# Nanobody variants against a bacterial DUF2693 domain-containing protein

The target is a bacterial DUF2693 domain-containing protein.

Target sequence: MKQKKRPASQTEAMKLRWKKRIVFEKGYTEMCAEWMAERLEALTDHLQYGHAAIAYQKQNGDFKLVKATLIYYEAEFHKKYDPTQIEGAVVYWNVDEQRWTTFQMENFMEWRPIV

Starting nanobody sequence: EVQLVESGGGVVQPGGSLRLSCAASGFTFSISNMYWYRQAAGIERELIAAIYVTGNTTYVDSVKGRFTISRDNSENTMYLQMNSLRAEDTGLYYCAREQVILTYLRLRYRIIWGQGTLVTVSS

Computed backbone of the complex, before any changes:
């Protein structure tokens, strides 16, 4: 089990902020937004140590499926990744395009780990 | 701090060859796309070659077949092998990297340049 460095109360506050943003931006049910926030928290934890396939909608509505990681984040930005600072944009390294990019959390659909 | 240091420029006759090097530090070289630009007197810098993390390369038509970009990730060094040099290849050659800047979750790119190495092709 990987040890999280943030307090549990901070994690719950973070997910509540994400849930509220998702409801505000998309008008999804509270249950759907809560599920998305839970999946996003798990994704940001996994990306720090591995790769994932992420499905999301682009701002223009097109579906996008990407291979993503955050394992280079500290080397690139000279600071530890902190998901509590996410207000909307989720940064990731796109493995296929070889570039850093973002998606908006409210456009998130689903993810799976890549072994 | 990001640093790019070019070397290997000089004076050569037409038809000659030069090999340029770009020593890189201050970033994760192996996951960075790298570029060579050149600048002739009185014109803007021109992208001439790119090497991607995947190993794929691209070239502007005027150098294709004559120049070869390569990289050595273990030495954090990019190279440009220049063959069949022509007078129009004279100029200042820069290695470059796109630096990503993340400020308050805004993502922006800017280009980081070396100081350049001079290539002069003359008889």
């Amino acid at each position: 089990m990987k040890q999280k460095k943030r307090p549990a109360s901070q994690t719950e506050a973070m997910k509540l902020r994400w849930k509220k943003r998702i409801v505000f931006e998309k008008g999804y049910t509270e249950m759907c937004a809560e599920w998305m926030a839970e999946r996003l928290e798990a994704l940001t934890d996994h990306l720090q140590y591995g790769h994932a396939a992420i499905a999301y909608q682009k701002q223009n509505g097109d579906f996008k499926l990407v291979k993503a990681t955050l394992i280079y984040y500290e080397a690139e930005f000279h600071k530890k990744y902190d998901p509590t600072q996410i207000e909307g944009a989720v940064v990731y390294w796109n493995v296929d395009e070889q570039r850093w990019t973002t998606f908006q959390m409210e456009n998130f659909m689903e993810w799976r780990p890549i072994v | 701090e990001v640093q790019l240091v070019e070397s290997g420029g000089g004076v050569v006759q037409p038809g000659g060859s030069l090999r340029l090097s770009c020593a890189a530090s201050g970033f994760t070289f192996s996951i960075s796309n790298m570029y060579w630009y050149r600048q002739a007197a009185g014109i803007e810098r021109e992208l001439i070659a790119a090497i991607y993390v995947t190993g794929n390369t691209t070239y502007v038509d005027s150098v294709k077949g004559r120049f070869t970009i390569s990289r050595d990730n273990s030495e954090n060094t990019m190279y440009l092998q220049m063959n069949s040099l022509r007078a129009e290849d004279t100029g200042l050659y820069y290695c470059a990297r796109e630096q990503v800047i993340l400020t308050y979750l805004r993502l922006r790119y800017r280009i980081i340049w070396g100081q350049g190495t001079l290539v002069t092709v003359s008889s």

Every structure described here, and every gain, loss or lack of change in binding, is computed rather than measured.

## I31W

Problem: Is I31W, in the binder's CDR1 loop, worth making?

Solution: Probably not; binding is predicted to fall. Ile31 rests against target Tyr72, whereas the tryptophan variant cannot be placed reliably on the target. The large ring may not fit. The starting design remains the current lead.

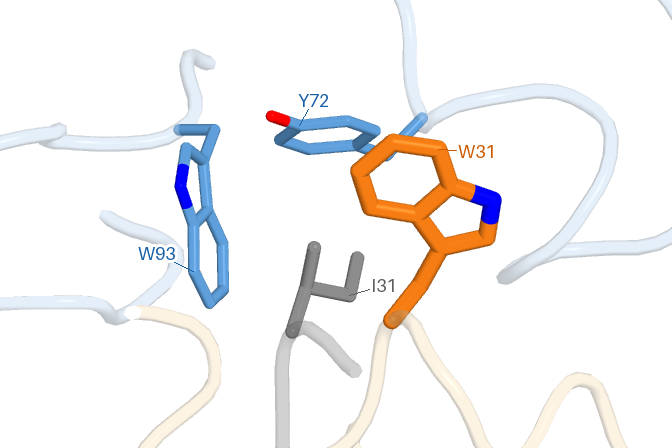
I31W near target Tyr72 and Trp93, with the old side chain gray, the new one orange and target residues blue. In every panel, a dashed line is a polar contact in that particular model; a bond that most other predictions lack is treated as absent in the text.

## Y109R

Problem: If Y109R is made in CDR3, is the result a stronger or weaker binder?

Solution: Weaker, by prediction. Tyr109 lies against target Arg99 and hydrogen-bonds to the backbone of target Trp100. Arginine yields no dependable pose, so the reason is uncertain, but losing the aromatic ring is a plausible cost. Tyr109 stays.

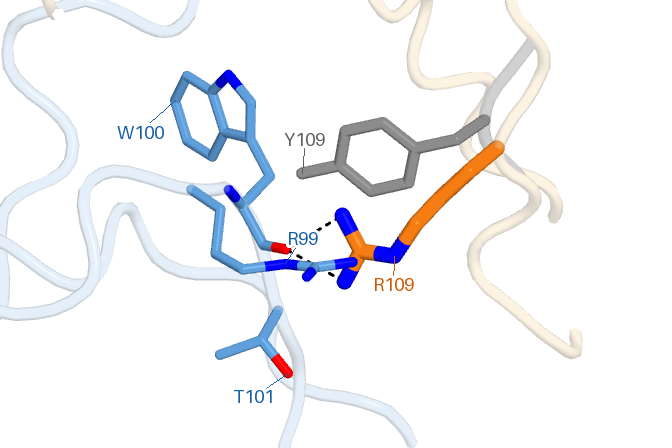
Y109R beside target Arg99, Trp100 and Thr101.

## V100P

Problem: In short, what is the expected effect of V100P in CDR3?

Solution: It is expected to enhance binding. Like valine, proline sits against target Glu76, Phe77 and Trp100, and binder Leu102 now reaches target Val91. Proline restricts the backbone and may hold the loop in a favorable shape. This variant becomes the current lead.

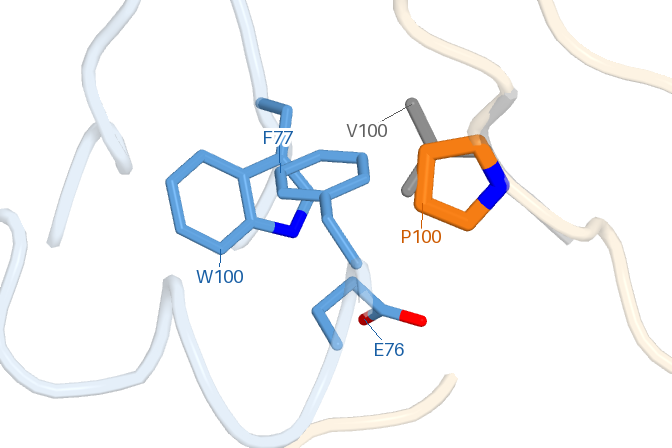
V100P with target Glu76, Phe77 and Trp100.

## R106G

Problem: Relative to the current lead, is the CDR3 variant R106G a tighter or looser binder?

Solution: Much tighter, as modelled. Arg106 has no lasting target contact, and glycine only grazes target Ile86. The gains appear elsewhere: binder Thr28 hydrogen-bonds to the backbone of target Ala75, while binder Val53 and Leu102 meet target Trp93 and Gln85, respectively. Shedding bulk or freeing the backbone may let the binder settle more closely. R106G joins V100P in the current lead.

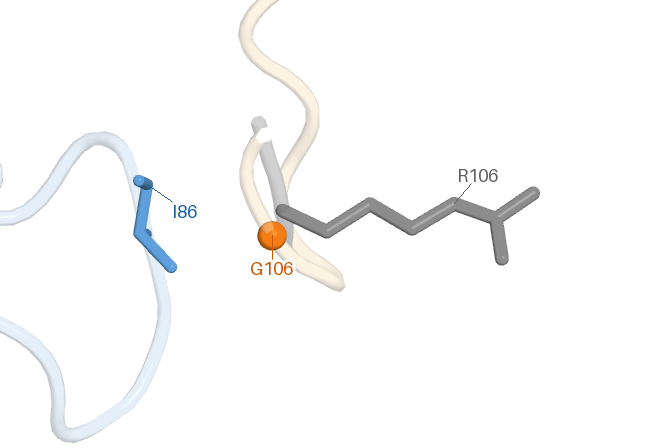
R106G near target Ile86.

## P100V

Problem: Does P100V, which restores valine in CDR3, leave affinity intact?

Solution: No, predicted affinity drops. Valine still contacts target Glu76, Phe77 and Trp100. Binder Leu107 picks up target Ile86 and Val91, but binder Leu102 loses that same valine. This fits the idea that proline helps position the loop, and Pro100 is kept.

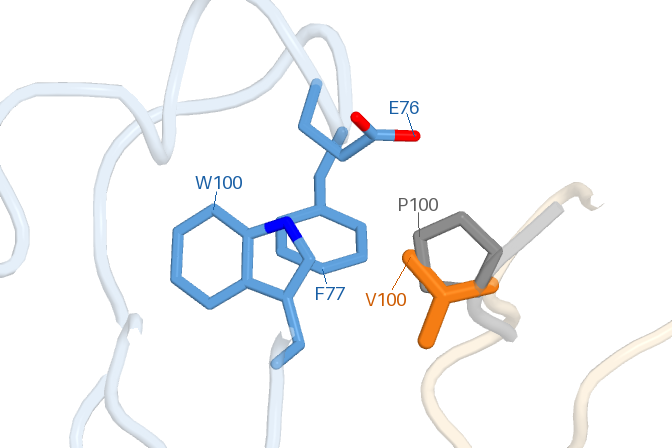
P100V with target Glu76, Phe77 and Trp100.

## Y109N

Problem: What is the likely effect of Y109N in CDR3?

Solution: A loss in binding is predicted. Asparagine gives up tyrosine's packing against target Arg99 and its hydrogen bond to target Trp100, which it merely brushes. The salt bridge from binder Glu98 to target Arg99 also disappears, suggesting that the ring supports neighboring contacts. The edit is dropped.

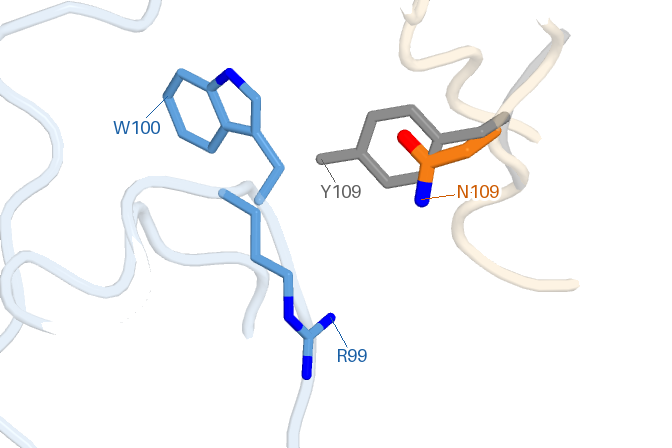
Y109N beside target Arg99 and Trp100.

## T103S

Problem: Is T103S in CDR3 worth making?

Solution: Not for binding; no change is expected. Threonine and serine both just skim target Gln85 and Ile86, so threonine's methyl group seems to contribute little. The current lead keeps Thr103.

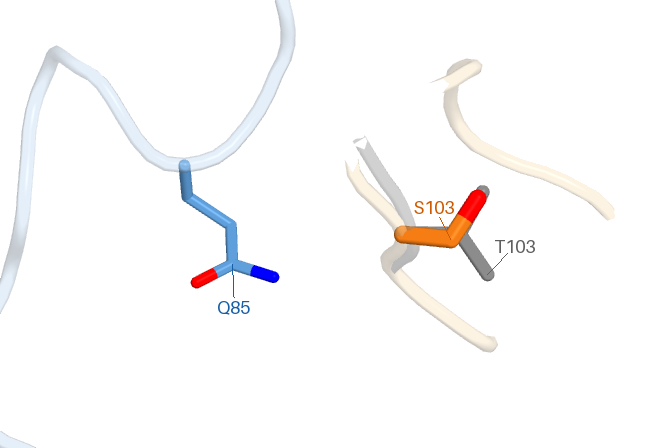
T103S near target Gln85.

## Y104G

Problem: If Y104G is made in CDR3, is the binder stronger or weaker?

Solution: Neither; predicted binding is comparable. Tyr104 packs against target Glu87 and hydrogen-bonds to it through both side chain and backbone. Glycine makes only glancing contact with target Gln85, Ile86 and Glu87. The lost bonds may be worth little because water can replace them. Tyr104 stays.

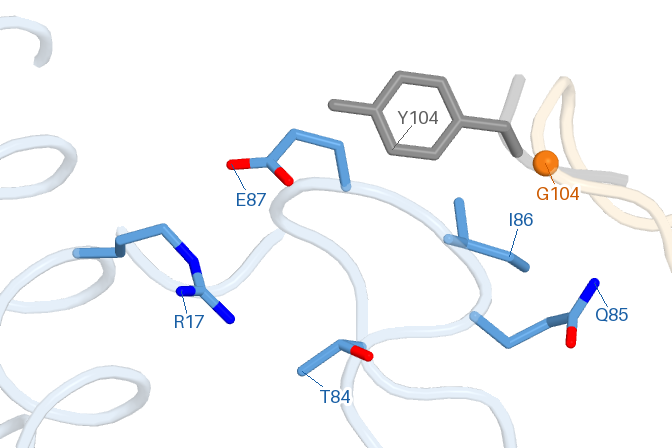
Y104G with target Arg17, Thr84, Gln85, Ile86 and Glu87.

## Y109Q

Problem: Briefly, what should Y109Q in CDR3 do to binding?

Solution: It is expected to diminish binding greatly. Glutamine holds neither of tyrosine's target partners, Arg99 and Trp100. Binder Thr28 and Asn33 also lose their hydrogen bonds to the target backbone, and binder Val53 leaves target Trp93. A flexible amide appears unable to anchor the interface as the ring does. The edit is set aside.

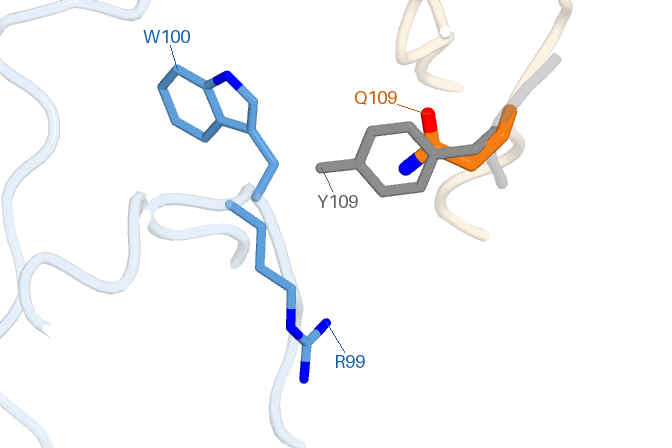
Y109Q beside target Arg99 and Trp100.

## Y104H

Problem: Is the CDR3 variant Y104H tighter or looser than the current lead?

Solution: Neither; computed affinity is about the same. Histidine keeps the backbone-to-backbone hydrogen bond with target Glu87 but loses tyrosine's side-chain bond and packing. As with glycine, the side chain seems to matter little here. The current lead is unchanged.

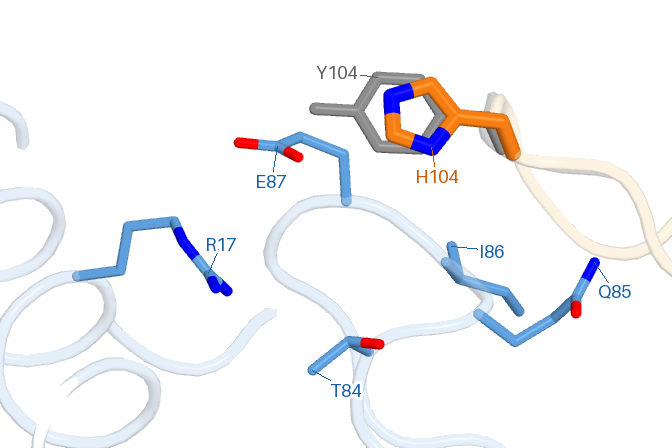
Y104H with target Arg17, Thr84, Gln85, Ile86 and Glu87.

## T103N

Problem: Does T103N in CDR3 leave affinity intact?

Solution: Yes, it is predicted to hold. Asparagine, like threonine, makes only light contact with target Gln85 and Ile86, consistent with a position that tolerates small polar residues. The edit is not carried forward.

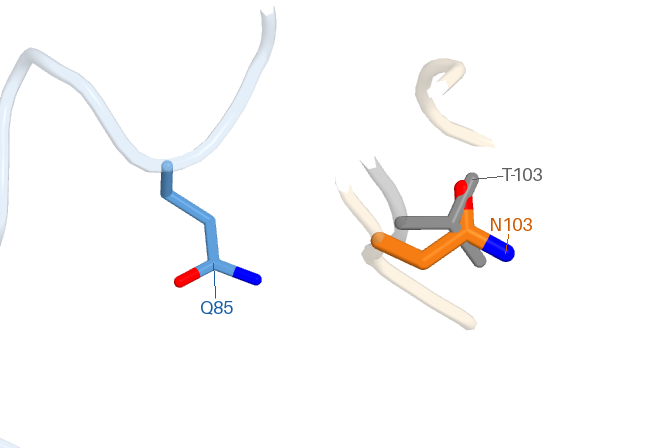
T103N near target Gln85.

## T28V

Problem: What is the likely effect of T28V in CDR1?

Solution: No real change in binding is predicted. Valine has threonine's shape without its hydroxyl, and loses the hydrogen bond to the backbone of target Ala75. Binder Asn33 and Thr54 let go of target Gln98, and binder Val53 of target Trp93. Meanwhile, binder Ile31 reaches that tryptophan and the backbone of binder Gly26 hydrogen-bonds to target His78, perhaps offsetting the losses. Thr28 stays.

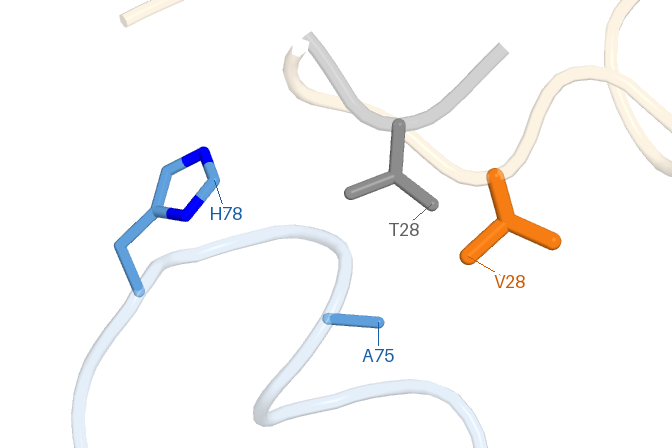
T28V beside target Ala75 and His78.

## Y109D

Problem: Is Y109D in CDR3 worth making?

Solution: Probably not; binding is predicted to fall sharply. Despite its negative charge, aspartate forms no stable contact with target Arg99, and the bond to target Trp100 is gone. Binder Glu98 loses its salt bridge, and binder Thr28 and Val53 lose target Ala75 and Trp93, respectively. Positive, neutral and negative replacements all fare worse, which points to tyrosine's ring and hydrogen bond rather than charge. Tyr109 is retained.

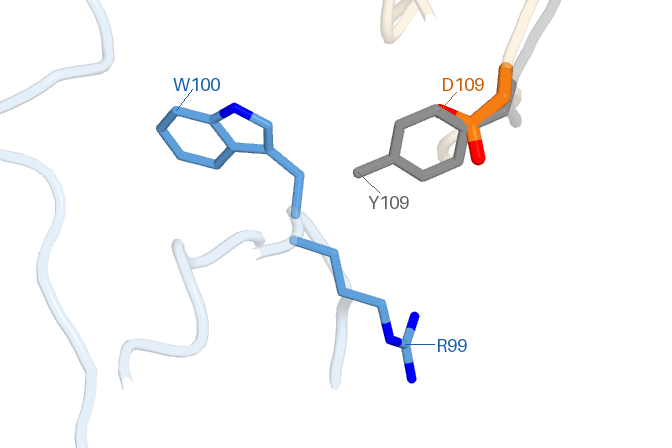
Y109D beside target Arg99 and Trp100.

## L102Y

Problem: If L102Y is made in CDR3, is the result stronger or weaker?

Solution: Weaker binding is predicted. Leu102 nestles among target Tyr73, Phe77, Gln85, Ile86 and Val91. Tyrosine loses target Gln85 and Ile86, though its backbone hydrogen-bonds to target Lys79. The binder shifts: its Ile31 gains target Trp93, but its Thr28, Asn33 and Val53 lose contacts. The ring is probably too large for this mostly hydrophobic site. Leu102 stays.

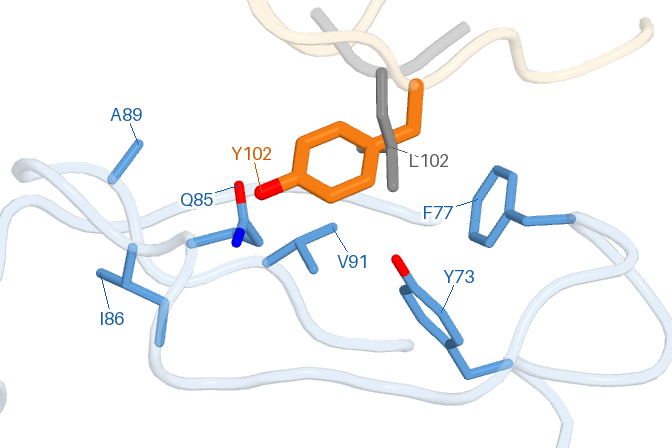
L102Y among target Tyr73, Phe77, Gln85, Ile86, Ala89 and Val91.

## I31V

Problem: In short, what is the expected effect of I31V in CDR1?

Solution: It is expected to enhance binding. Both residues rest against target Tyr72, Ala75 and Glu76, so the contacts do not explain the gain. Taken with the tryptophan result, it suggests a preference for a compact side chain. I31V is added to the current lead.

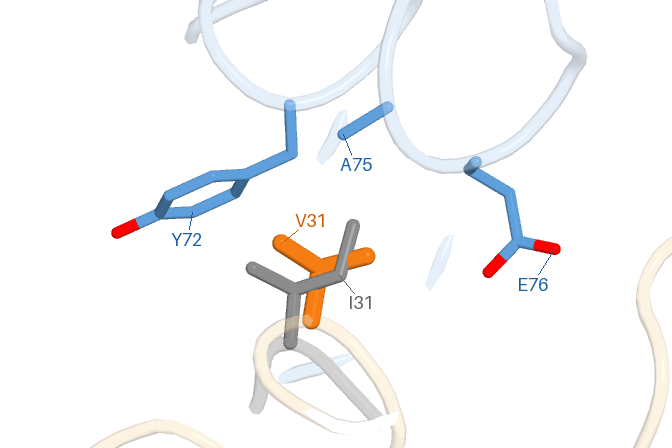
I31V with target Tyr72, Ala75 and Glu76.

## T28S

Problem: Relative to the current lead, is the CDR1 variant T28S tighter or looser?

Solution: Far looser, as computed. Serine keeps threonine's packing against target Ala75 and the hydrogen bond to its backbone, leaving the loss unexplained by contacts. Since valine is tolerated, albeit in an earlier lead, a branched shape may matter more than the hydroxyl. Thr28 is kept.

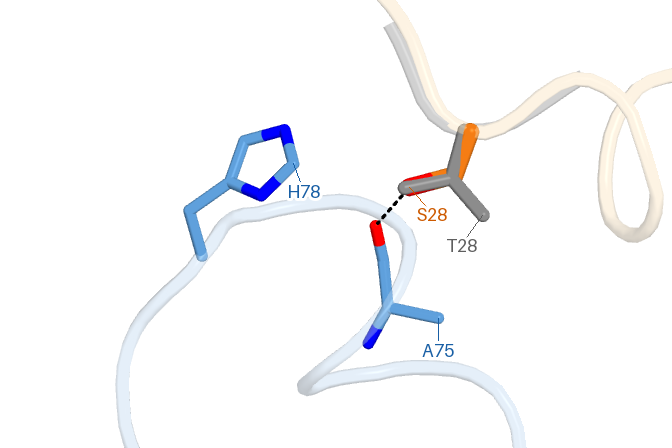
T28S beside target Ala75 and His78.

## L107H

Problem: Does L107H in CDR3 leave affinity intact?

Solution: No, predicted affinity drops steeply. Leu107 lies along the target strand at Trp100, Thr101 and Thr102. Histidine keeps both threonines and adds hydrogen bonds to target Thr102, but loses the tryptophan. The backbone of binder Leu105 gains a hydrogen bond to target Gln104, while binder Leu102 loses target Tyr73, Gln85 and Ile86. The new polar bonds apparently cannot make up for the lost packing. Leu107 stays.

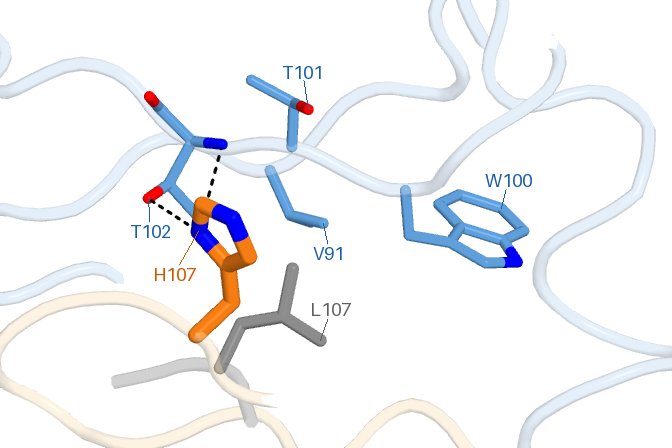
L107H with target Val91, Trp100, Thr101 and Thr102.

## I31V+V100P+R106G

The best design overall carries I31V+V100P+R106G and is predicted to bind far better than the starting nanobody.

Final sequence: EVQLVESGGGVVQPGGSLRLSCAASGFTFSVSNMYWYRQAAGIERELIAAIYVTGNTTYVDSVKGRFTISRDNSENTMYLQMNSLRAEDTGLYYCAREQPILTYLGLRYRIIWGQGTLVTVSS

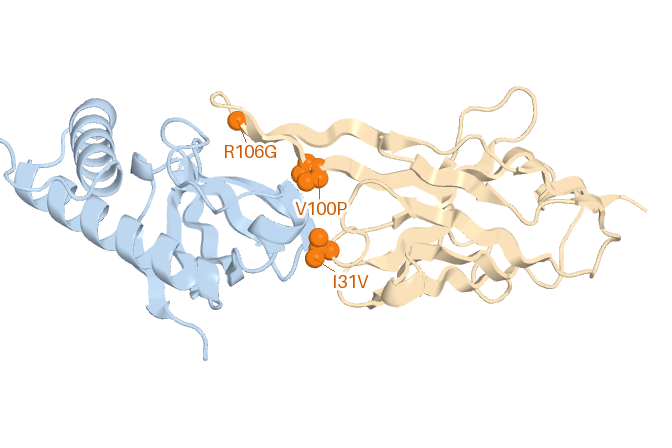
The final complex, with the target pale blue, the binder pale orange and the side chains changed by I31V+V100P+R106G as orange spheres.

## What this target wants from a binder

The predictions favor a CDR3 that covers target Tyr73, Phe77, Val91 and Trp100 with nonpolar side chains: proline at binder position 100 and leucines at 102 and 107. They also favor glycine over arginine at 106, and tyrosine at 109 against target Arg99 and Trp100. Binder Arg97 and Glu98 add salt bridges to target Glu76 and Arg99, though no variant tests them directly.

In CDR1, the predictions prefer a compact valine at 31 and a branched residue such as threonine at 28, both facing the target helix around Ala75. Binder positions 103 and 104 accept the replacements tried, without benefit.

The modelling argues against large rings at binder positions 31 and 102, serine at 28, histidine at 107, and charged or amide side chains in place of Tyr109.